Mutational analysis of a nanobody modelled against ribonuclease VapC

The surface that the nanobody covered on bacterial ribonuclease VapC was formed by two stretches of helix and adjoining loop, which presented exposed backbone, hydrophobic side chains and several acidic residues. All structures were modelled, so every effect on binding reported here is a prediction and not a measurement.

Target sequence: MLAIDTNLIVRYLTGDHPQQSQRARVLIDGQPVFVAKTVMLEVEWVLRSAYEHDPADVRRALRAFAGLPSVTIEDGSVVAAALDLAERGMDFADALHLCTSAHCEGFASFDRRFVTTAKAAGYQHVREA

Starting nanobody: EVQLLESGGGEVQPGGSLRLSCAASGFTFSKYNMSWYRQAPGKQREWVSTIAGRRVTHYAESVKGRFTISRDNAKNTLYLQMSSLRAEDTAVYYCAKNNDMLTAEDGGGELYWGQGTLVTVKP

A model of the two together, with the target as the first chain:
Amino acid sequence: MLAIDTNLIVRYLTGDHPQQSQRARVLIDGQPVFVAKTVMLEVEWVLRSAYEHDPADVRRALRAFAGLPSVTIEDGSVVAAALDLAERGMDFADALHLCTSAHCEGFASFDRRFVTTAKAAGYQHVREA
Amino acid sequence: EVQLLESGGGEVQPGGSLRLSCAASGFTFSKYNMSWYRQAPGKQREWVSTIAGRRVTHYAESVKGRFTISRDNAKNTLYLQMSSLRAEDTAVYYCAKNNDMLTAEDGGGELYWGQGTLVTVKP
């Protein structure tokens, strides 16, 4: 499998550079590729911030990308759970941090809204710091 | 219905400048990557520039440093500022709306093109 970076995925999803986007399509569709969960985190942020896409559109695109037959996501079930939390109103980065830490005794945060949202979604080990 | 209407073309001397505009309607302009393409007589249509969001810009190597793409989302208008024009820049310039996986439910649709505006750089 070939590991791919954030910019390849951004070119693939947005098509914003016809030459680089075409090369990204050939590469990603033409062979097994691996995506680190930190790359998925960066892609979400870039699309929402630099590209100014609505979070719902970004989540839909990430789910579609992760479902491609040639694509393998590091800890794919953890990333999927994080997308589900983000759909319920949690910031995606927070959701990923929480889902990655499921083996821990608890998760502490200063963000009261994050704590409330996490508990409502069934993550009772999250607490206000 | 998607409509793209280019304007601002004309004749110019080498080294001159022109500003192209594209008035867009029938879609939520700010959500889409917008591009300029051009087609010289007897040649295939070629990509010139793309803007995504307000600030992410890409340029074909042949125009980098001479052309600037911009947009005004409040006016639903795309611009191409052309400077240091050369004879090889003579072409019909087209505004294009790009669909991608973020803007289409099925992960992409067809490109939509305007009617074009002619730029002639005199010898």

Residues were numbered sequentially along each chain, not by an antibody scheme. Each trial was made from, and compared with, the best sequence so far, called the working design.

The first trial combined T50->H/T103->H. In CDR2, T50 had packed against target D16 and hydrogen-bonded to its backbone, while T103 in CDR3 only grazed target H53 and R60. The pair was disfavored by the calculation. H50 still touched D16 but lost the hydrogen bond, and binder L102 left target L47 and A61. These losses may have outweighed a new salt bridge from binder E105 to target R60.

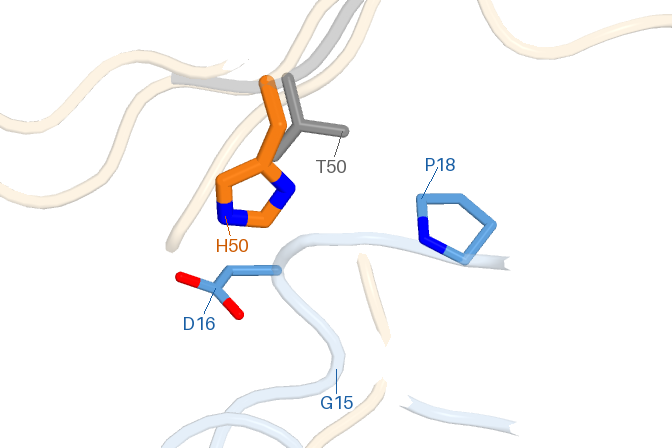
T50->H beside target G15, D16 and P18, with the old side chain gray, the new one orange and target residues blue. These views use one predicted model apiece and draw its polar contacts as dashes; a bond that most other predictions lack is treated as absent in the text.

Next came N33->H/V56->L. N33 in CDR1 had hydrogen-bonded to the backbone of target T14, and V56 in CDR2 had rested on target A50 and Y51. Predicted affinity fell. H33 kept the bond and added packing, whereas L56 lost A50. Either larger side chain could have fitted less well.

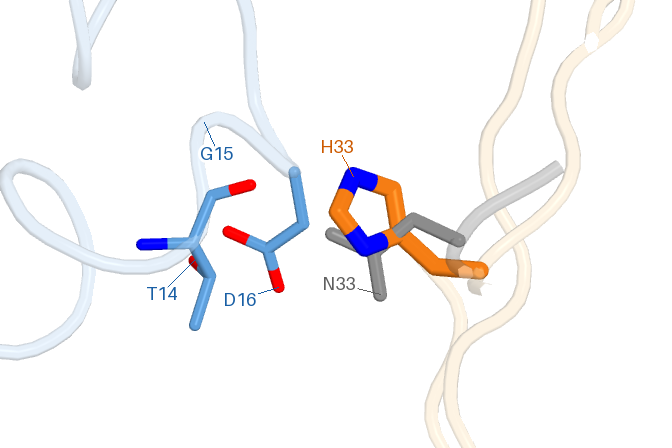
N33->H with target T14, G15 and D16.

The third trial, R54->D/D100->G, replaced a CDR2 arginine that formed a salt bridge with target E52 and a CDR3 aspartate that lay against target T14. The variant was predicted to bind worse. D54 placed a negative charge near E52, and G100 scarcely reached the target, making both repulsion and lost packing plausible causes.

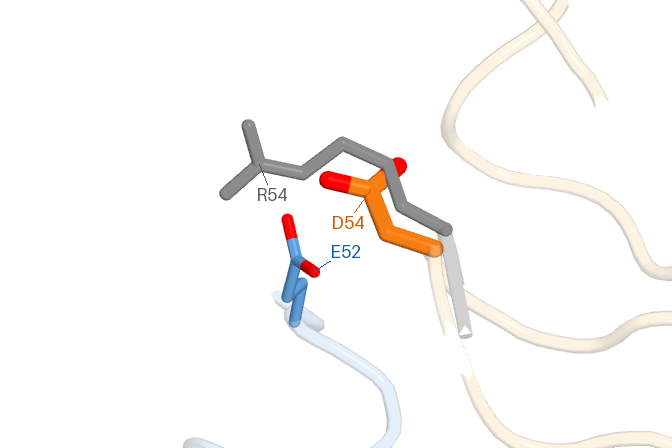
R54->D with target E52.

H58->Y altered a CDR2 histidine that hydrogen-bonded to target D16 and packed against it and H17. The calculation disfavored the change. Tyrosine retained the packing but bonded to target R11 and Y51 instead, suggesting that the bond to the aspartate was worth more than its replacements.

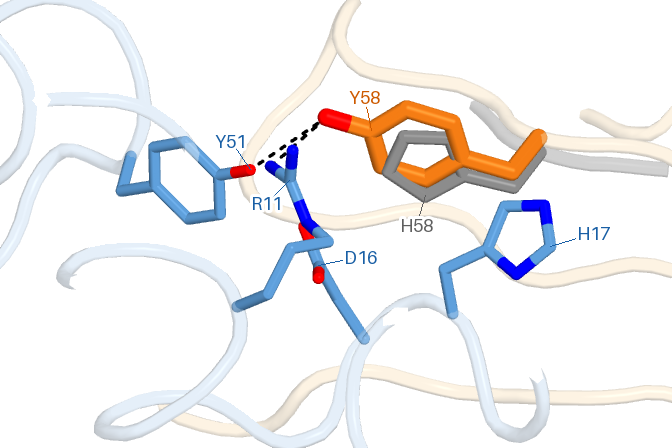
H58->Y among target R11, D16, H17 and Y51.

In the fifth trial, M101->Y changed a CDR3 methionine that contacted target Y12 and L13 and shared a backbone hydrogen bond with the latter. Predicted affinity rose, and Y101 entered the working design. The tyrosine preserved these contacts, while neighboring L102 exchanged target T14 for D57. A rigid ring may have suited this surface better than a flexible chain, although the contacts offered no clear explanation.

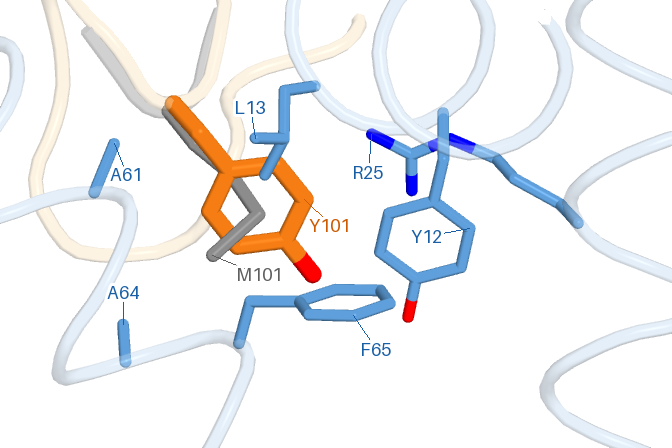
M101->Y with target Y12, L13, R25, A61, A64 and F65.

R54->H/Y101->M then replaced the salt-bridge partner of target E52 and returned methionine to the position on target Y12 and L13. This combination was predicted to bind worse. H54 hydrogen-bonded to E52 without a salt bridge, and binder L102 lost target D57. Undoing the previous gain could alone have explained the result, leaving the effect of histidine uncertain.

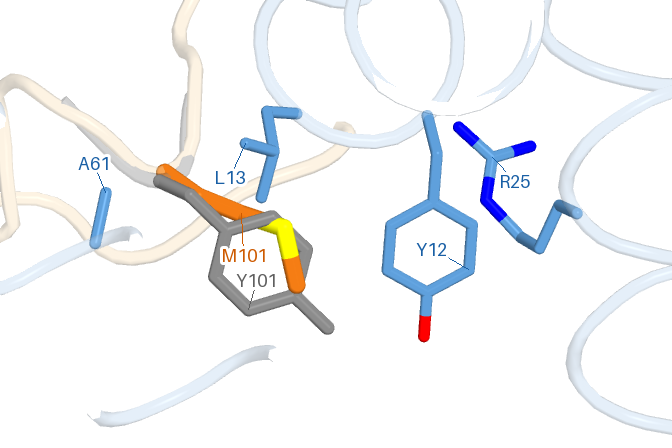
Y101->M with target Y12, L13, R25 and A61.

The seventh trial changed only the arginine paired with target E52, through R54->Y. Computed affinity fell. Tyrosine kept the backbone hydrogen bond but neither the salt bridge nor the packing, and binder T50 lost its bond to target D16. A positive charge appeared useful beside the glutamate.

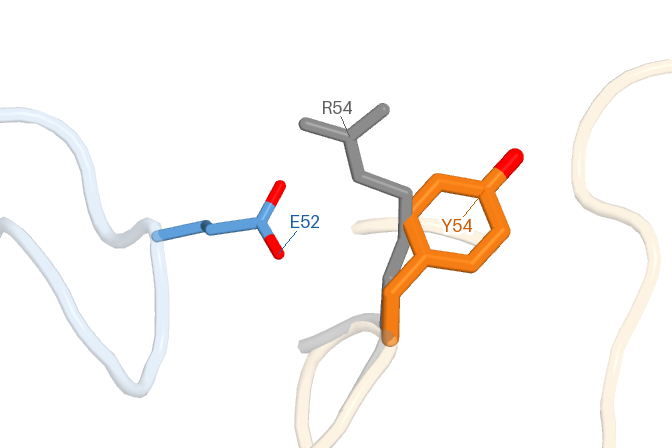
R54->Y with target E52.

G53->E/Y101->G involved a CDR2 glycine in slight contact with target A50, Y51 and E52, and the tyrosine lying on target Y12 and L13. The calculation strongly disfavored it. Binder E53 met target H53, but G101 lost both its packing and its backbone bond, and hydrogen bonds from binder T50 and R54 disappeared. Both loops seemed to have been unsettled.

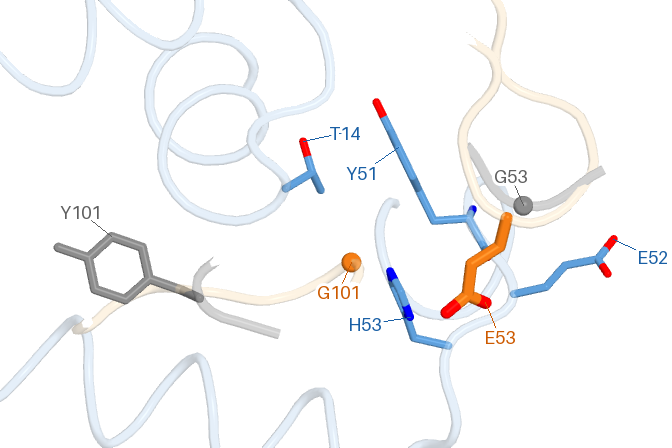
G53->E/Y101->G near target T14, Y51, E52 and H53, with the old binder laid onto the new pose.

The ninth trial, G53->V/D100->S, changed the same glycine and the aspartate resting on target T14. Binding was predicted to be worse. V53 packed against target H53, while S100 made little contact. The salt bridge to target E52 passed from binder R54 to R55, and binder T50 lost its hydrogen bond, perhaps because CDR2 shifted to accommodate the branched valine.

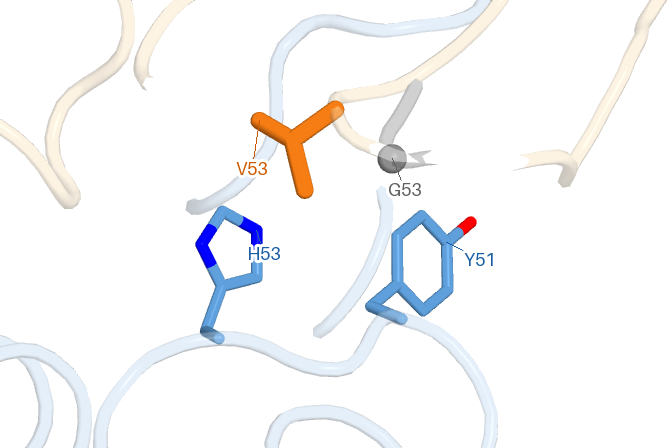
G53->V near target Y51 and H53, with the old binder laid onto the new pose.

G53->E was then made alone, at the glycine bordering target A50, Y51 and E52. Predicted affinity fell sharply. The glutamate packed against Y51 but lay near the like charge of E52, and binder T50 and R54 again lost hydrogen bonds. This mutation was therefore sufficient for a large penalty, probably through repulsion and crowding.

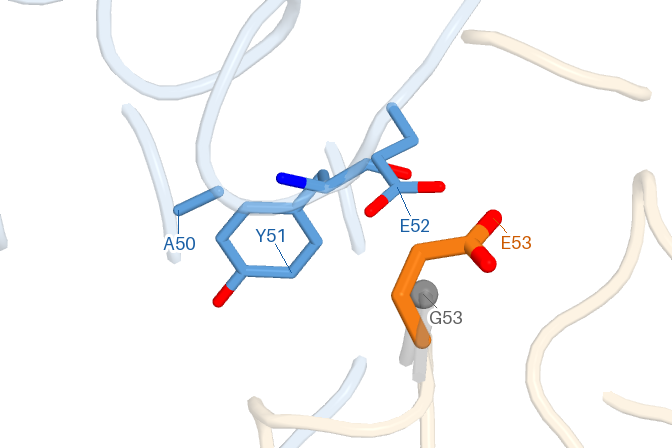
G53->E with target A50, Y51 and E52.

In the eleventh trial, A52->F enlarged a CDR2 alanine that sat against target Y51. The variant was predicted to bind far worse. It could not be placed reliably on the target, so its contacts were unknown, but there may have been no room for a phenyl ring where a methyl group had fitted.

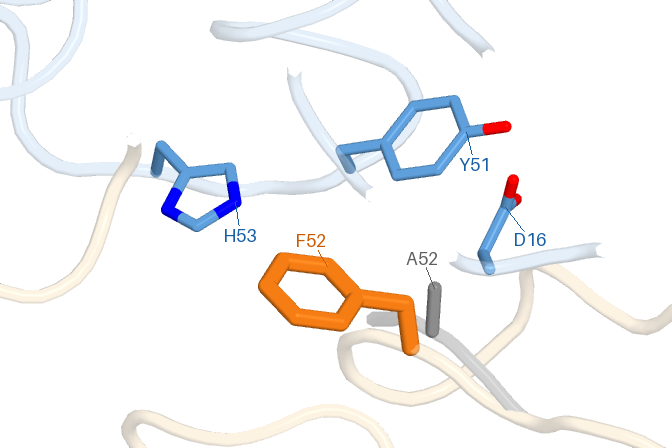
A52->F with target D16, Y51 and H53.

N33->D put a carboxylate in place of the amide bonded to the backbone of target T14. It was disfavored by the calculation. D33 lost that bond and only brushed target T14, D16, Y51 and H53. The position probably needed a hydrogen-bond donor, which asparagine and histidine could supply but charged aspartate could not.

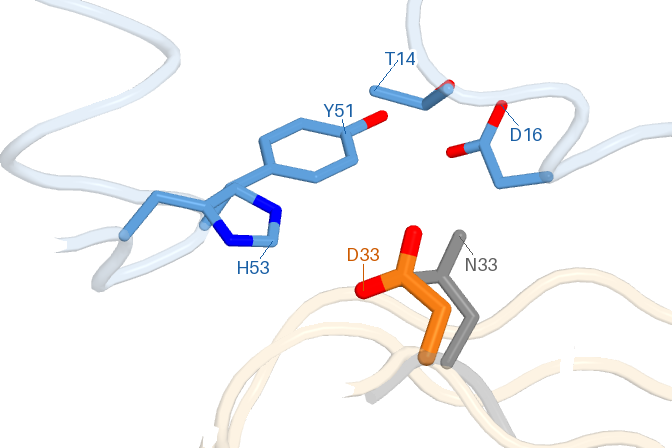
N33->D with target T14, D16, Y51 and H53.

The thirteenth trial, G53->S/D100->Y, replaced the glycine beside target A50, Y51 and E52 and the aspartate on target T14. The calculation favored the pair, and both joined Y101 in the working design. S53 hydrogen-bonded to the backbone of A50 and packed against Y51 and E52, while Y100 spread across target T14, G15 and R25. The backbone bond to target L13 moved from binder Y101 to T103, and Y101 bonded to target D57. The added contacts apparently outweighed hydrogen bonds lost by binder T50 and R54, though neither mutation could be credited separately.

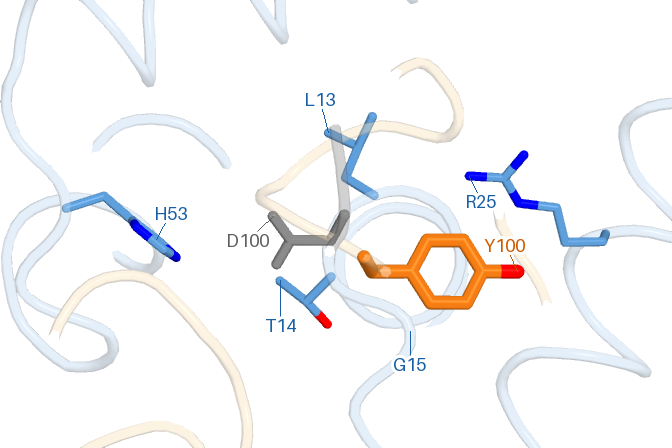
D100->Y with target L13, T14, G15, R25 and H53.

S53->R next exchanged the serine bonded to the backbone of target A50 for a long, positive side chain. A large fall in predicted affinity followed. Arginine hydrogen-bonded to target H53 and the E52 backbone, but the A50 bond was gone, as were the CDR3 bonds to target D57 and L13. Its bulk may have displaced the binder despite a charge suited to the site.

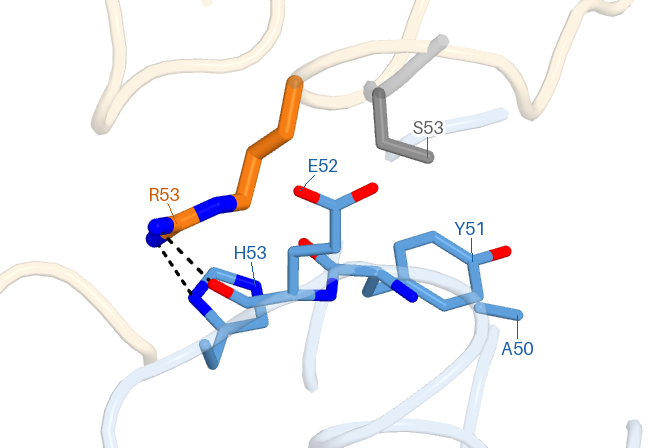
S53->R with target A50, Y51, E52 and H53.

S53->I/R54->Y changed that serine together with the arginine, which by then had only marginal contact with target E52. The pair was strongly disfavored by the calculation. No dependable pose emerged, so the result could not be traced to particular contacts.

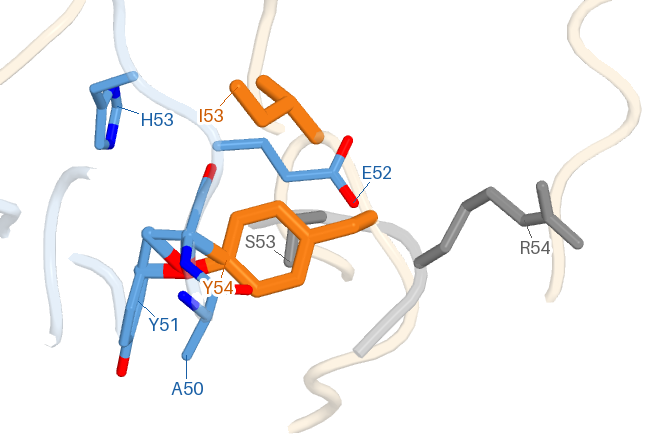
S53->I/R54->Y with target A50, Y51, E52 and H53.

In the sixteenth trial, S53->I alone removed the hydroxyl from the position bonded to target A50. This variant was predicted to bind worse. Isoleucine packed against target H53 instead, binder V56 lost target A50, and binder T103 lost its bond to target L13. A branched, nonpolar residue seemed a poor substitute for serine. The larger penalty in the preceding trial implied that R54->Y had added a cost of its own.

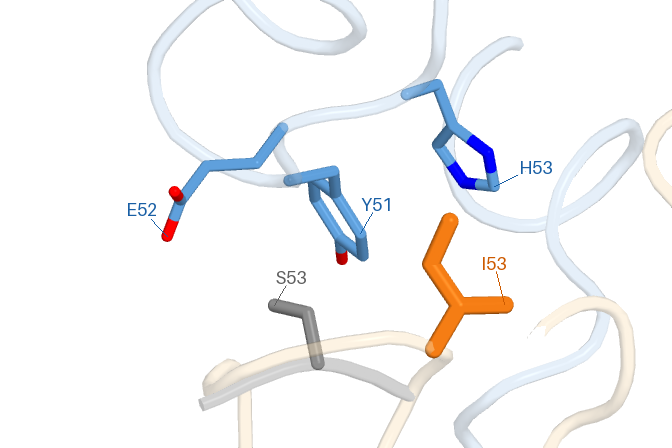
S53->I near target Y51, E52 and H53, with the old binder laid onto the new pose.

The best design overall was that of the thirteenth trial, carrying G53->S/D100->Y/M101->Y. It was predicted to bind better than the starting nanobody, and its interface was modelled with confidence.

Final sequence: EVQLLESGGGEVQPGGSLRLSCAASGFTFSKYNMSWYRQAPGKQREWVSTIASRRVTHYAESVKGRFTISRDNAKNTLYLQMSSLRAEDTAVYYCAKNNYYLTAEDGGGELYWGQGTLVTVKP

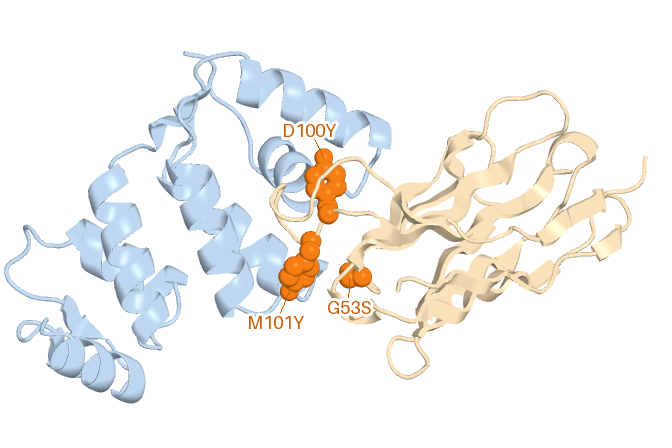
The final complex, with the target pale blue, the binder pale orange and side chains that differ from the start as orange spheres.

Taken together, the predictions favored small CDR2 residues against target A50, Y51 and E52: alanine at binder position 52 and, in combination with Y100, a hydrogen-bonding serine at 53. In CDR3 they favored tyrosines at 100 and 101, the first covering target T14, G15 and R25 and the second bonding to target D57. Binder L102, on target L47, H53, D57 and A61, and framework W47, on target H17 and P18, also carried the interface but were never varied. The calculations supported keeping the polar N33, T50 and H58 around target T14 and D16, the compact V56 and the positive R54, although T50 and V56 were changed only alongside other mutations. They disfavored an aromatic ring at binder position 52, long or branched residues at 53, acidic residues at 33, 53 or 54, and designs with glycine at 100 or 101.